# Fitting an antibody to the ribonuclease P protein of Spirochaeta thermophila

The target was the protein component of ribonuclease P from Spirochaeta thermophila, part of the enzyme that trims the 5′ ends of precursor tRNAs. The site was a surface made largely of loops, together with the protein's C-terminal stretch.

Target sequence: MKRSLTKKERLARPKDIQRLFLEGRKVRVKGAGLTFIENGRDYCRILFVVPRSIKSKVERNRLKRVARECVRLQKDLLPPGYDLALILFPGDYLYEARMEQFRSLLKAAELVGEMDRIS

The binder was an antibody Fv, numbered here sequentially along each chain. Every structure and binding outcome below was computed, and none came from an experiment.

Starting design: VH: QVQLVQSGAEVKKPGSSVKVSCKASGYTLTNNPFNWVRQAPGQGLEWMGEINIEKDKTYYNEKFKAKATITADKSTSTAYMELSSLRSEDTAVYYCARFFTPGQPSEHYWGQGTTVTVSS VL: DIQMTQSPSSLSASVGDRVTITCRASQDIKKKLNWYQQKPGKAPKLLIYYANFLQSGVPSRFSGSGSGTDFTFTISSLQPEDIATYFCQQSSKTPITFGGGTKVEIK

The predicted pose of the binder on its target:
Amino acid sequence: MKRSLTKKERLARPKDIQRLFLEGRKVRVKGAGLTFIENGRDYCRILFVVPRSIKSKVERNRLKRVARECVRLQKDLLPPGYDLALILFPGDYLYEARMEQFRSLLKAAELVGEMDRIS
Amino acid sequence: QVQLVQSGAEVKKPGSSVKVSCKASGYTLTNNPFNWVRQAPGQGLEWMGEINIEKDKTYYNEKFKAKATITADKSTSTAYMELSSLRSEDTAVYYCARFFTPGQPSEHYWGQGTTVTVSS
Amino acid sequence: DIQMTQSPSSLSASVGDRVTITCRASQDIKKKLNWYQQKPGKAPKLLIYYANFLQSGVPSRFSGSGSGTDFTFTISSLQPEDIATYFCQQSSKTPITFGGGTKVEIK
Repeated sequence: MKRSLTKKERLARPKDIQRLFLEGRKVRVKGAGLTFIENGRDYCRILFVVPRSIKSKVERNRLKRVARECVRLQKDLLPPGYDLALILFPGDYLYEARMEQFRSLLKAAELVGEMDRIS
Repeated sequence: QVQLVQSGAEVKKPGSSVKVSCKASGYTLTNNPFNWVRQAPGQGLEWMGEINIEKDKTYYNEKFKAKATITADKSTSTAYMELSSLRSEDTAVYYCARFFTPGQPSEHYWGQGTTVTVSS
Repeated sequence: DIQMTQSPSSLSASVGDRVTITCRASQDIKKKLNWYQQKPGKAPKLLIYYANFLQSGVPSRFSGSGSGTDFTFTISSLQPEDIATYFCQQSSKTPITFGGGTKVEIK
């Protein structure tokens, strides 16, 4: 399984970011938020956002790193063709809780791409 | 470059069994399951089941649950399907496949197929 | 189980014609639908994934559309090499199910 986020999978151009936040749909769960829009490509592009209320540079970088890992390790859950912005809100959340926040956001957004398996 | 290579054609008598293999050649294990698909002569495609080698998890189509046993060998990246109590209507081409998944859009492949002929 | 109803079961068309094949799912599968081409004696070849994305190396005359329960596969200008049987496949829920197939022939 590839678990890397490549350069093409970064949402970086200002106009693309602007479109995402102006026209995208938003969902939220306790501790995290997701903004998303169809992009017309066969892959996803992702932006990691930190709340402005977090002033510490160390804490801001830590939250971005945690968010990036949550997506990188669960990349197989994403359907193709979306621009996304993931924001992690501050709190005493352990690593596994952050992983679950991402999964819950995808479910709330109706973006869960995996097949339902009935045993 | 990854390929799924299946075992050769089999001619079997009614009542016997057959075990078809499917080996992933090339690089790297994935979390994408091996699937088995049946195609009887002139007919459509029927999904028989899947095995996820990494999770050691198998799911069957209920229609084939008594007919097929799906197993795998993680060390050789090989999936197996055994068909029991063969009948003439089990005559078909049997494919192994990895299907498209959203997070791994390049990880889809079909084997070349294994023809199983059941005749007296 | 999710039933996939594919139509027509066969069609005959001239080179250059627009060809349209439909699949209907018995329940909402969102965009979890693939289209395959199969030639005699060969394994299926993926053409379209996730309803409307073209697989790498597949000619742009092939396209897919739809979401939910109703899906369409189109060949914009039929070519002689497009003679084959085409199948849809849902990947929303086990058991994975295929449409019955559409045999495409040249007049």

In the starting model, light-chain Tyr50 and Phe53 lay against the target's loops around Pro80, with Phe53 also reaching Arg41 and Asp42. Light-chain Lys32 and CDR-L3 followed the target's tail from Val112 to Ile118, while heavy-chain Glu50 and Tyr59 met its Arg117. Each mutant was built on the best design so far, called the template.

## 1. Light-chain F53T

As far as predicted binding went, light-chain F53T was detrimental. Phe53, in CDR-L2, had rested on the target's Arg41, Asp42, Pro80 and Gly81, and with threonine the complex could not be placed reliably. A short, branched side chain probably could not cover the surface that the flat ring had. The template was unchanged.

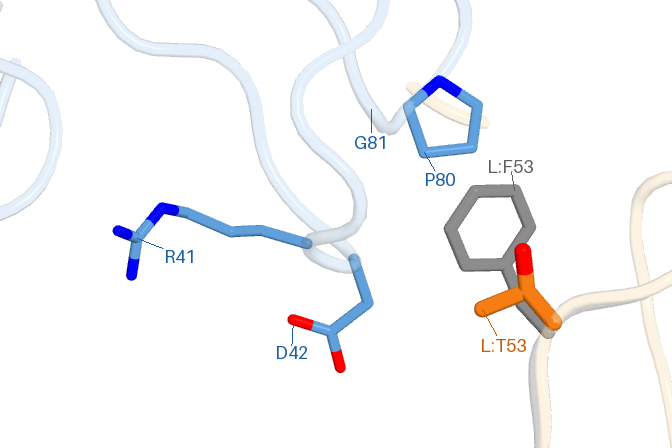
Light-chain F53T laid onto the template's pose near target Arg41, Asp42, Pro80 and Gly81, with the old side chain gray, the new one orange and target residues blue. Throughout, dashed lines are the polar contacts of just the one model drawn; the text counts only contacts that most of the models share.

## 2. Light-chain F53H

Light-chain F53H brought a gain in predicted affinity and became the template. Histidine kept the packing on the target's Pro80 and hydrogen-bonded to Asp42, giving up Arg41 and Gly81. Elsewhere, light-chain Lys31 formed a salt bridge with target Glu38, and heavy-chain Gln104 reached target Met1. Unlike threonine, histidine offers both a ring and polar atoms, which plausibly suited a spot between a proline and a carboxylate.

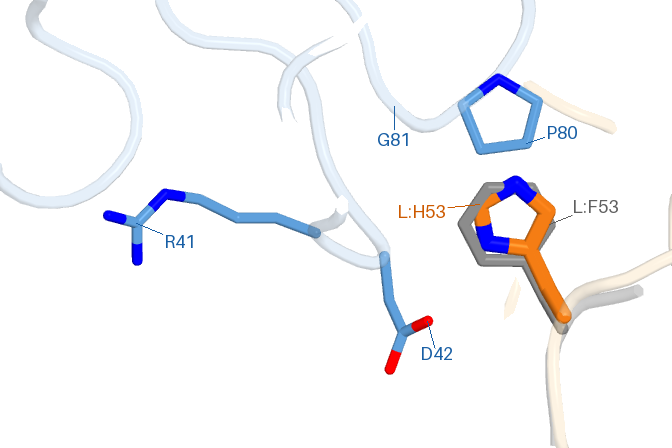
Light-chain F53H beside target Arg41, Asp42, Pro80 and Gly81.

## 3. Light-chain K32R

The binder with light-chain K32R was predicted to outbind the template, and replaced it. Lys32, in CDR-L1, had hydrogen-bonded to the target backbone at Val112 and Glu114 and packed on Gly113. Arginine bonded to the backbone of Leu111 instead and lay across Val112 and Gly113.

The pose shifted too. Light-chain Lys30 gained a salt bridge with target Glu110, and heavy-chain Gly103 a backbone hydrogen bond with target Asp76, while the heavy chain lost some packing on the tail. Arginine's broad, charged tip suits exposed backbone carbonyls, though the benefit may have come from the whole rearrangement.

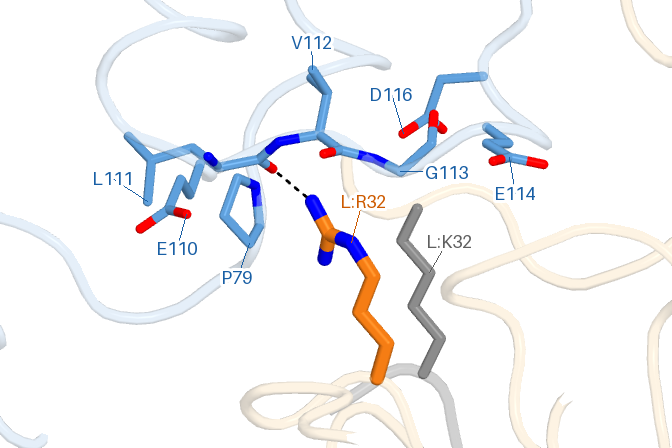
Light-chain K32R with target Pro79, Glu110 through Glu114, and Asp116.

## 4. Heavy-chain Y59F

The heavy-chain Y59F mutant was a weaker predicted binder than the template and was dropped. Tyr59, in CDR-H2, had packed on the target's Arg117, whereas phenylalanine held no lasting contact. Only the hydroxyl had been removed, which suggested that it helped keep the ring against the arginine, although no hydrogen bond was seen.

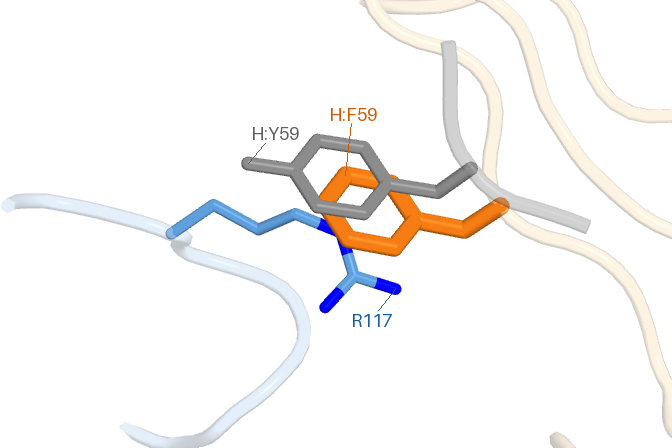
Heavy-chain Y59F near target Arg117.

## 5. Heavy-chain E50S/light-chain Y50M

For predicted binding, heavy-chain E50S/light-chain Y50M was highly detrimental, and neither mutation was kept. Heavy-chain Glu50 had made a salt bridge with target Arg117. Light-chain Tyr50 had packed on the target's Pro79, Pro80 and Tyr82 and hydrogen-bonded to that tyrosine. The mutant removed a charge and a ring together and had no trustworthy pose, so the loss could not be assigned to either.

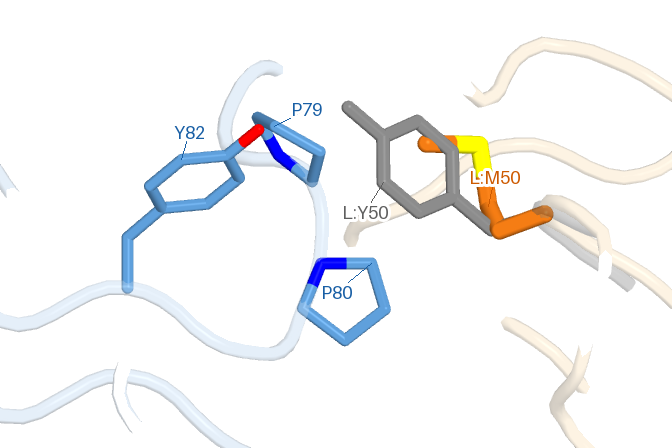
Light-chain Y50M, part of the double mutation, with target Pro79, Pro80 and Tyr82.

## 6. Heavy-chain Y59L

Heavy-chain Y59L led to a loss of predicted affinity, so the template stayed. Leucine did not sustain the tyrosine's packing on target Arg117. Light-chain Arg32 also came off target Gly113, and light-chain Ser92 lost its backbone hydrogen bond with target Glu114. A shorter, nonpolar side chain here seemed to loosen the hold along the tail.

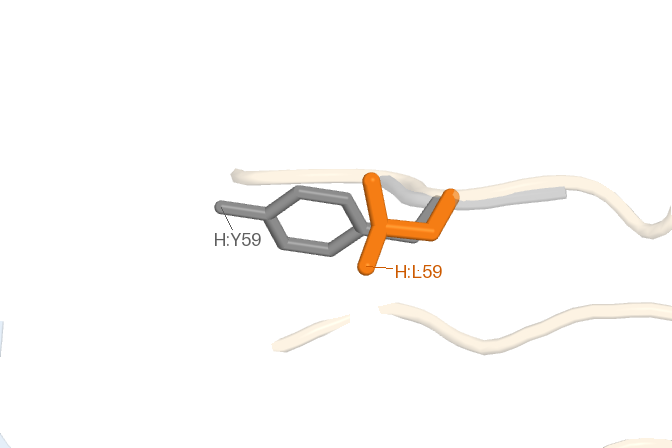
Heavy-chain Y59L, with the old binder laid onto the new pose and no target residue near enough to draw.

## 7. Light-chain R32Y

The binder with light-chain R32Y fell far below the template in predicted binding and was discarded. Locally, tyrosine did what arginine had done with target Leu111, Val112 and Gly113, and added a hydrogen bond to the Gly113 backbone. Heavy-chain Gly103 also gained a backbone bond with target Leu78.

However, light-chain Lys30 lost its salt bridge with target Glu110, and light-chain Thr94 a hydrogen bond to target Glu114. Positive charge at position 32, shared by lysine and arginine, may have mattered more beside this acidic tail than an extra hydrogen bond.

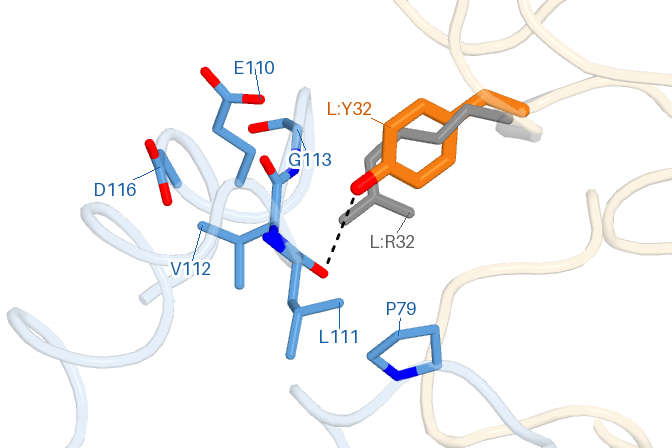
Light-chain R32Y with target Pro79, Glu110 through Gly113, and Asp116.

## 8. Light-chain Y50W/I96W

Built from the template, light-chain Y50W/I96W was predicted to be much the weaker binder and went no further. Trp50 still covered the target's Pro79, Pro80 and Tyr82 but lacked the hydrogen bond to Tyr82. In CDR-L3, Ile96 had packed on target Met115, while Trp96 only grazed that area. Light-chain Arg32 lost its bond to the target's Leu111 backbone as well. Either bulky ring could have disturbed the fit.

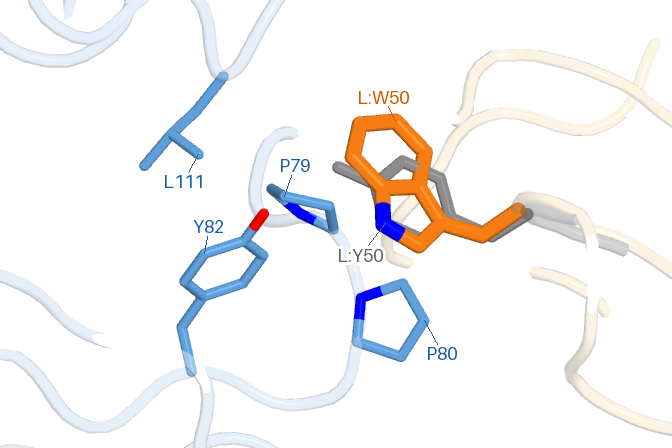
Light-chain Y50W, part of the double mutation, with target Pro79, Pro80, Tyr82 and Leu111.

## 9. Heavy-chain F99Y

In terms of predicted binding, heavy-chain F99Y was highly beneficial, and it was carried forward. Neither residue at this CDR-H3 position touched the target consistently. Elsewhere, heavy-chain Trp47 came to pack on target Met115, while hydrogen bonds from heavy-chain Gly103 to target Asp76 and from light-chain Thr94 to target Glu114 disappeared. The hydroxyl may have adjusted the loop or the pairing of the chains, but the contacts did not explain so large a gain.

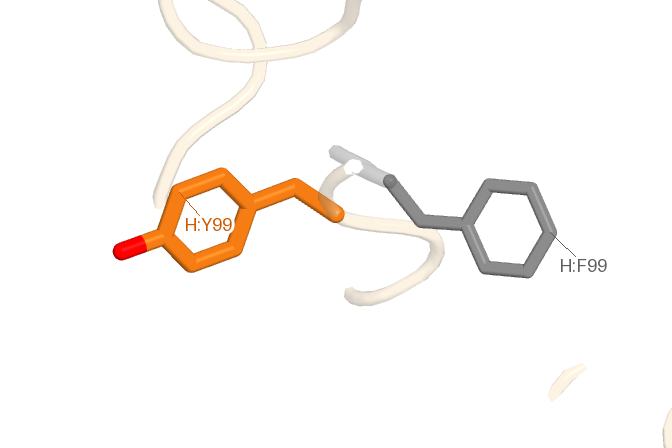
Heavy-chain F99Y, with no target residue close enough to be shown.

## 10. Light-chain Y50V

Light-chain Y50V caused a large drop in predicted affinity and was set aside. Tyrosine had packed on target Pro79, Pro80 and Tyr82 and hydrogen-bonded to the last. With valine, no dependable pose emerged. Prolines pack well against aromatic faces, and valine had neither that face nor the hydroxyl.

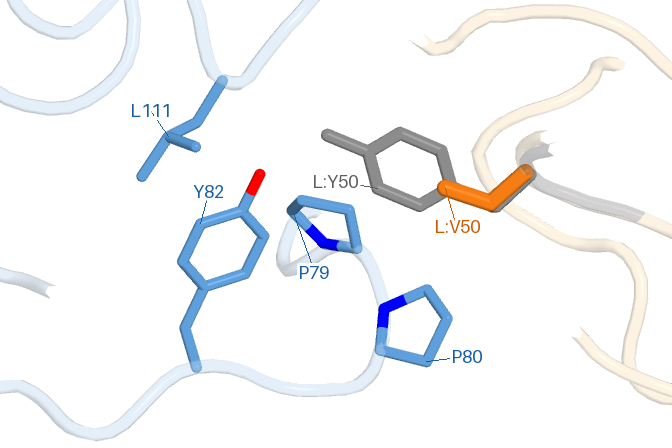
Light-chain Y50V laid onto the template's pose near target Pro79, Pro80, Tyr82 and Leu111.

## 11. Heavy-chain Y59L

On the template that now carried Tyr99, heavy-chain Y59L was predicted to underperform by a wide margin and was again dropped. Leucine only brushed target Arg117. Light-chain Thr94 regained its hydrogen bond to target Glu114, but light-chain Arg32 lost its bond to the target's Leu111 backbone. In both backgrounds, losing the tyrosine also disturbed light-chain contacts.

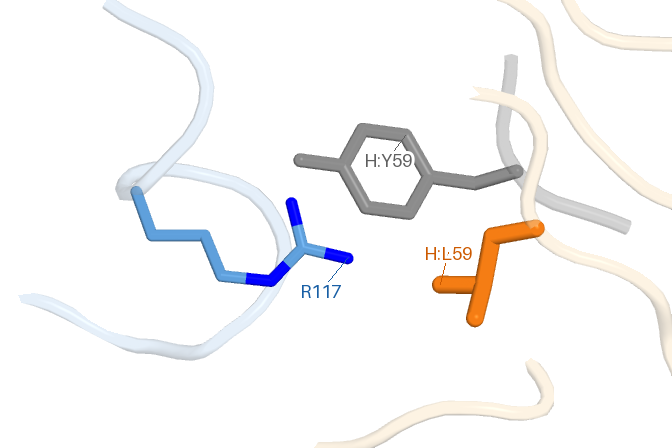
Heavy-chain Y59L near target Arg117.

## 12. Light-chain Y50L

The light-chain Y50L mutant was a far weaker predicted binder, leaving the template in place. Where tyrosine had sat on target Pro79, Pro80 and Tyr82, leucine gave no convincing docked arrangement. It is larger than valine, so extra hydrophobic bulk apparently did not substitute for a flat ring with a hydrogen-bonding tip.

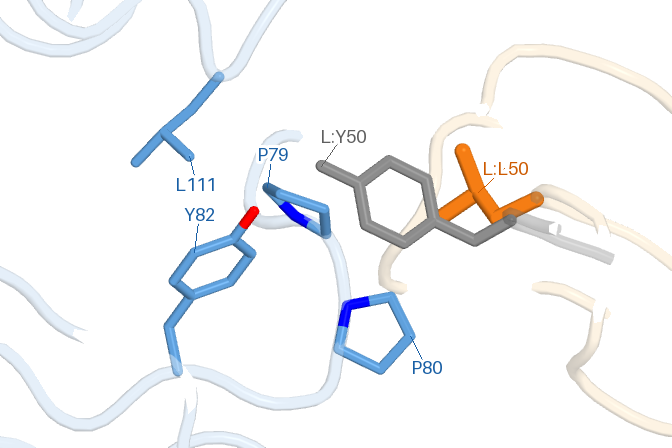
Light-chain Y50L with target Pro79, Pro80, Tyr82 and Leu111.

## 13. Light-chain K31H

Light-chain K31H was detrimental to modelled binding and was not kept. Lys31, in CDR-L1, had formed a salt bridge with target Glu38, whereas histidine made only glancing contact with Glu38 and Tyr82. Being shorter and mostly uncharged, it was probably a poor partner for the carboxylate.

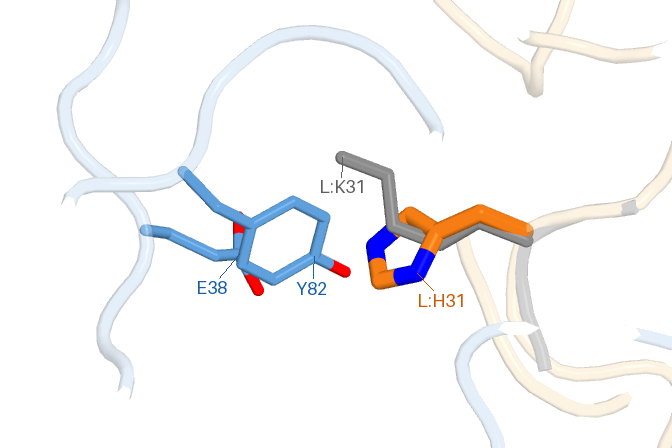
Light-chain K31H with target Glu38 and Tyr82.

## 14. Light-chain Y50K

With light-chain Y50K, predicted affinity fell steeply, and the template stood. The tyrosine's contacts with target Pro79, Pro80 and Tyr82 gave way to an uncertain pose. Lysine has length and can donate hydrogen bonds, but a flexible, charged chain seemed no better suited to these rings than valine or leucine.

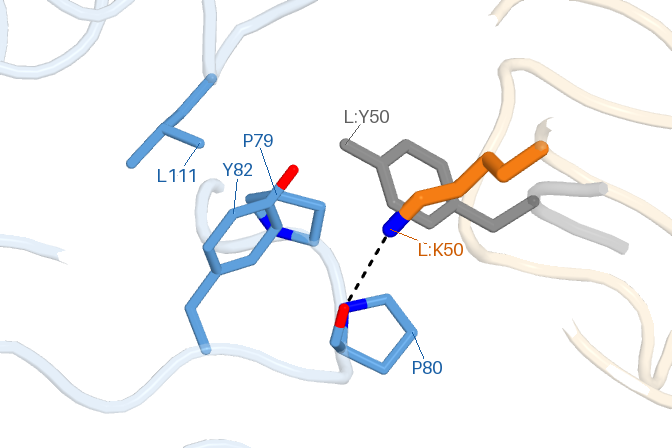
Light-chain Y50K with target Pro79, Pro80, Tyr82 and Leu111.

## 15. Heavy-chain Y59N

The binder with heavy-chain Y59N was predicted to trail the template badly and was discarded. Asparagine lost the contact with target Arg117. CDR-H3 picked up contacts with target Asp76 and Asp116, but heavy-chain Trp47 left target Met115, and light-chain Arg32 let go of target Leu111. Polarity alone had fared no better than a ring alone, suggesting that this position needed both.

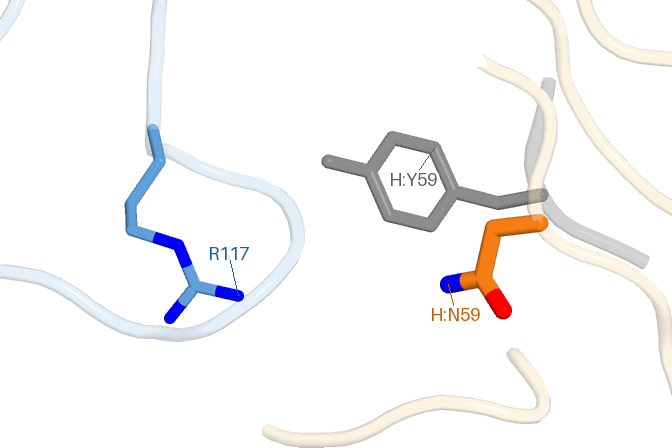
Heavy-chain Y59N near target Arg117.

## 16. Light-chain S92W/T94S

The light-chain S92W/T94S mutant was a stronger predicted binder than the template and took its place. Both CDR-L3 positions kept their hydrogen bonds with target Glu114, which involved backbone atoms. Trp92 additionally spread over the target's Glu110, Val112 and Gly113, while light-chain Arg32 lost its packing on Gly113 and light-chain Lys93 its packing on Glu114. A broad ring can lie close over a glycine, making tryptophan a plausible source of the gain, but neither mutation was tried alone.

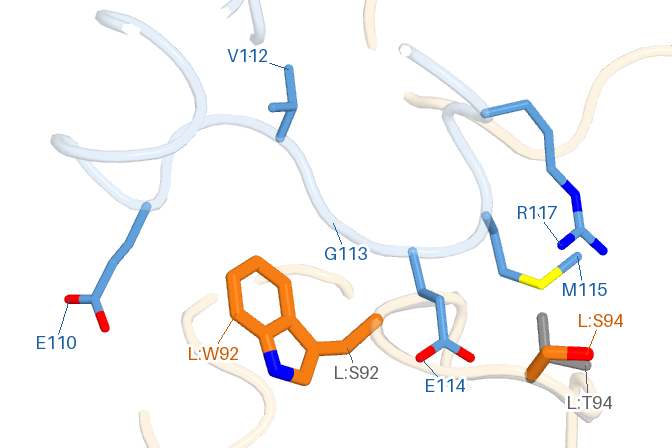
Light-chain S92W/T94S with target Glu110, Val112 through Met115, and Arg117.

## 17. Heavy-chain Y27R

As far as predicted binding went, heavy-chain Y27R was about neutral, and the template was retained. Neither tyrosine nor arginine at this CDR-H1 position made persistent contact with the target, which probably explained why so different a side chain mattered so little.

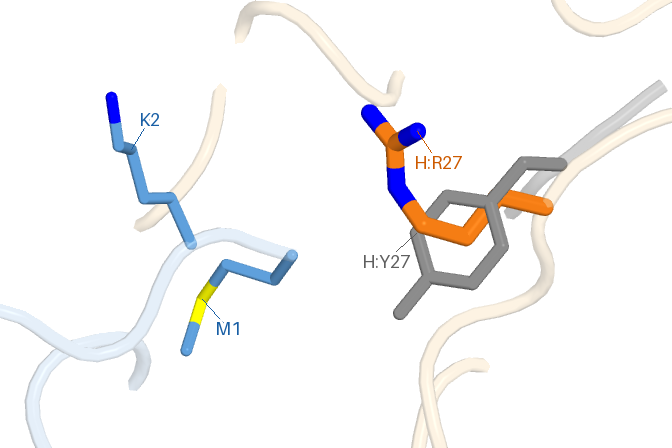
Heavy-chain Y27R with target Met1 and Lys2.

## The final design

The best design combined light-chain K32R/F53H/S92W/T94S with heavy-chain F99Y. Its predicted binding was far better than that of the starting design, and its interface was modelled with confidence.

Final design: VH: QVQLVQSGAEVKKPGSSVKVSCKASGYTLTNNPFNWVRQAPGQGLEWMGEINIEKDKTYYNEKFKAKATITADKSTSTAYMELSSLRSEDTAVYYCARYFTPGQPSEHYWGQGTTVTVSS VL: DIQMTQSPSSLSASVGDRVTITCRASQDIKKRLNWYQQKPGKAPKLLIYYANHLQSGVPSRFSGSGSGTDFTFTISSLQPEDIATYFCQQSWKSPITFGGGTKVEIK

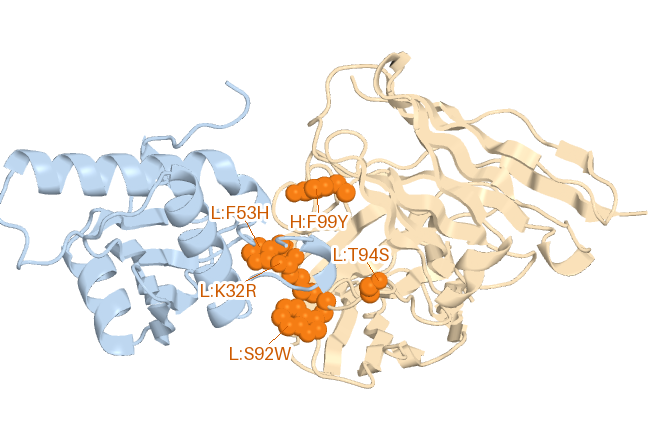
The final complex, with the target pale blue, the binder pale orange and side chains that differ from the start as orange spheres.

## What this target wants

The predictions favored rings against the target's Pro79, Pro80 and Tyr82. Light-chain Tyr50 covered all three and hydrogen-bonded to Tyr82, supported by light-chain Tyr49 and His53 on Pro80 and heavy-chain Pro102 on Pro79. Histidine was preferred at position 53, although its hydrogen bond to target Asp42 was absent from the final model.

They also favored long, positive side chains in CDR-L1. In the final model, light-chain Lys30, Lys31 and Arg32 paired with target Glu110, Glu38 and Asp116, respectively, and Arg32 also held the Leu111 backbone.

Along the tail, the preferred arrangement had light-chain Trp92 and Ser94 bonded to target Glu114, with the tryptophan covering Val112 and Gly113. Hydrophobic light-chain Ile96 and heavy-chain Trp47 met target Met115, while acidic heavy-chain Glu50 and aromatic Tyr59 held target Arg117. Heavy-chain Tyr99 was strongly favored without any steady contact of its own.

The predictions argued against replacing light-chain Tyr50 or heavy-chain Tyr59, removing the charge at light-chain 31 or 32, or shrinking light-chain 53 to threonine. Heavy-chain E50S and light-chain I96W were disfavored only alongside Tyr50 mutations, so their individual effects remained unknown.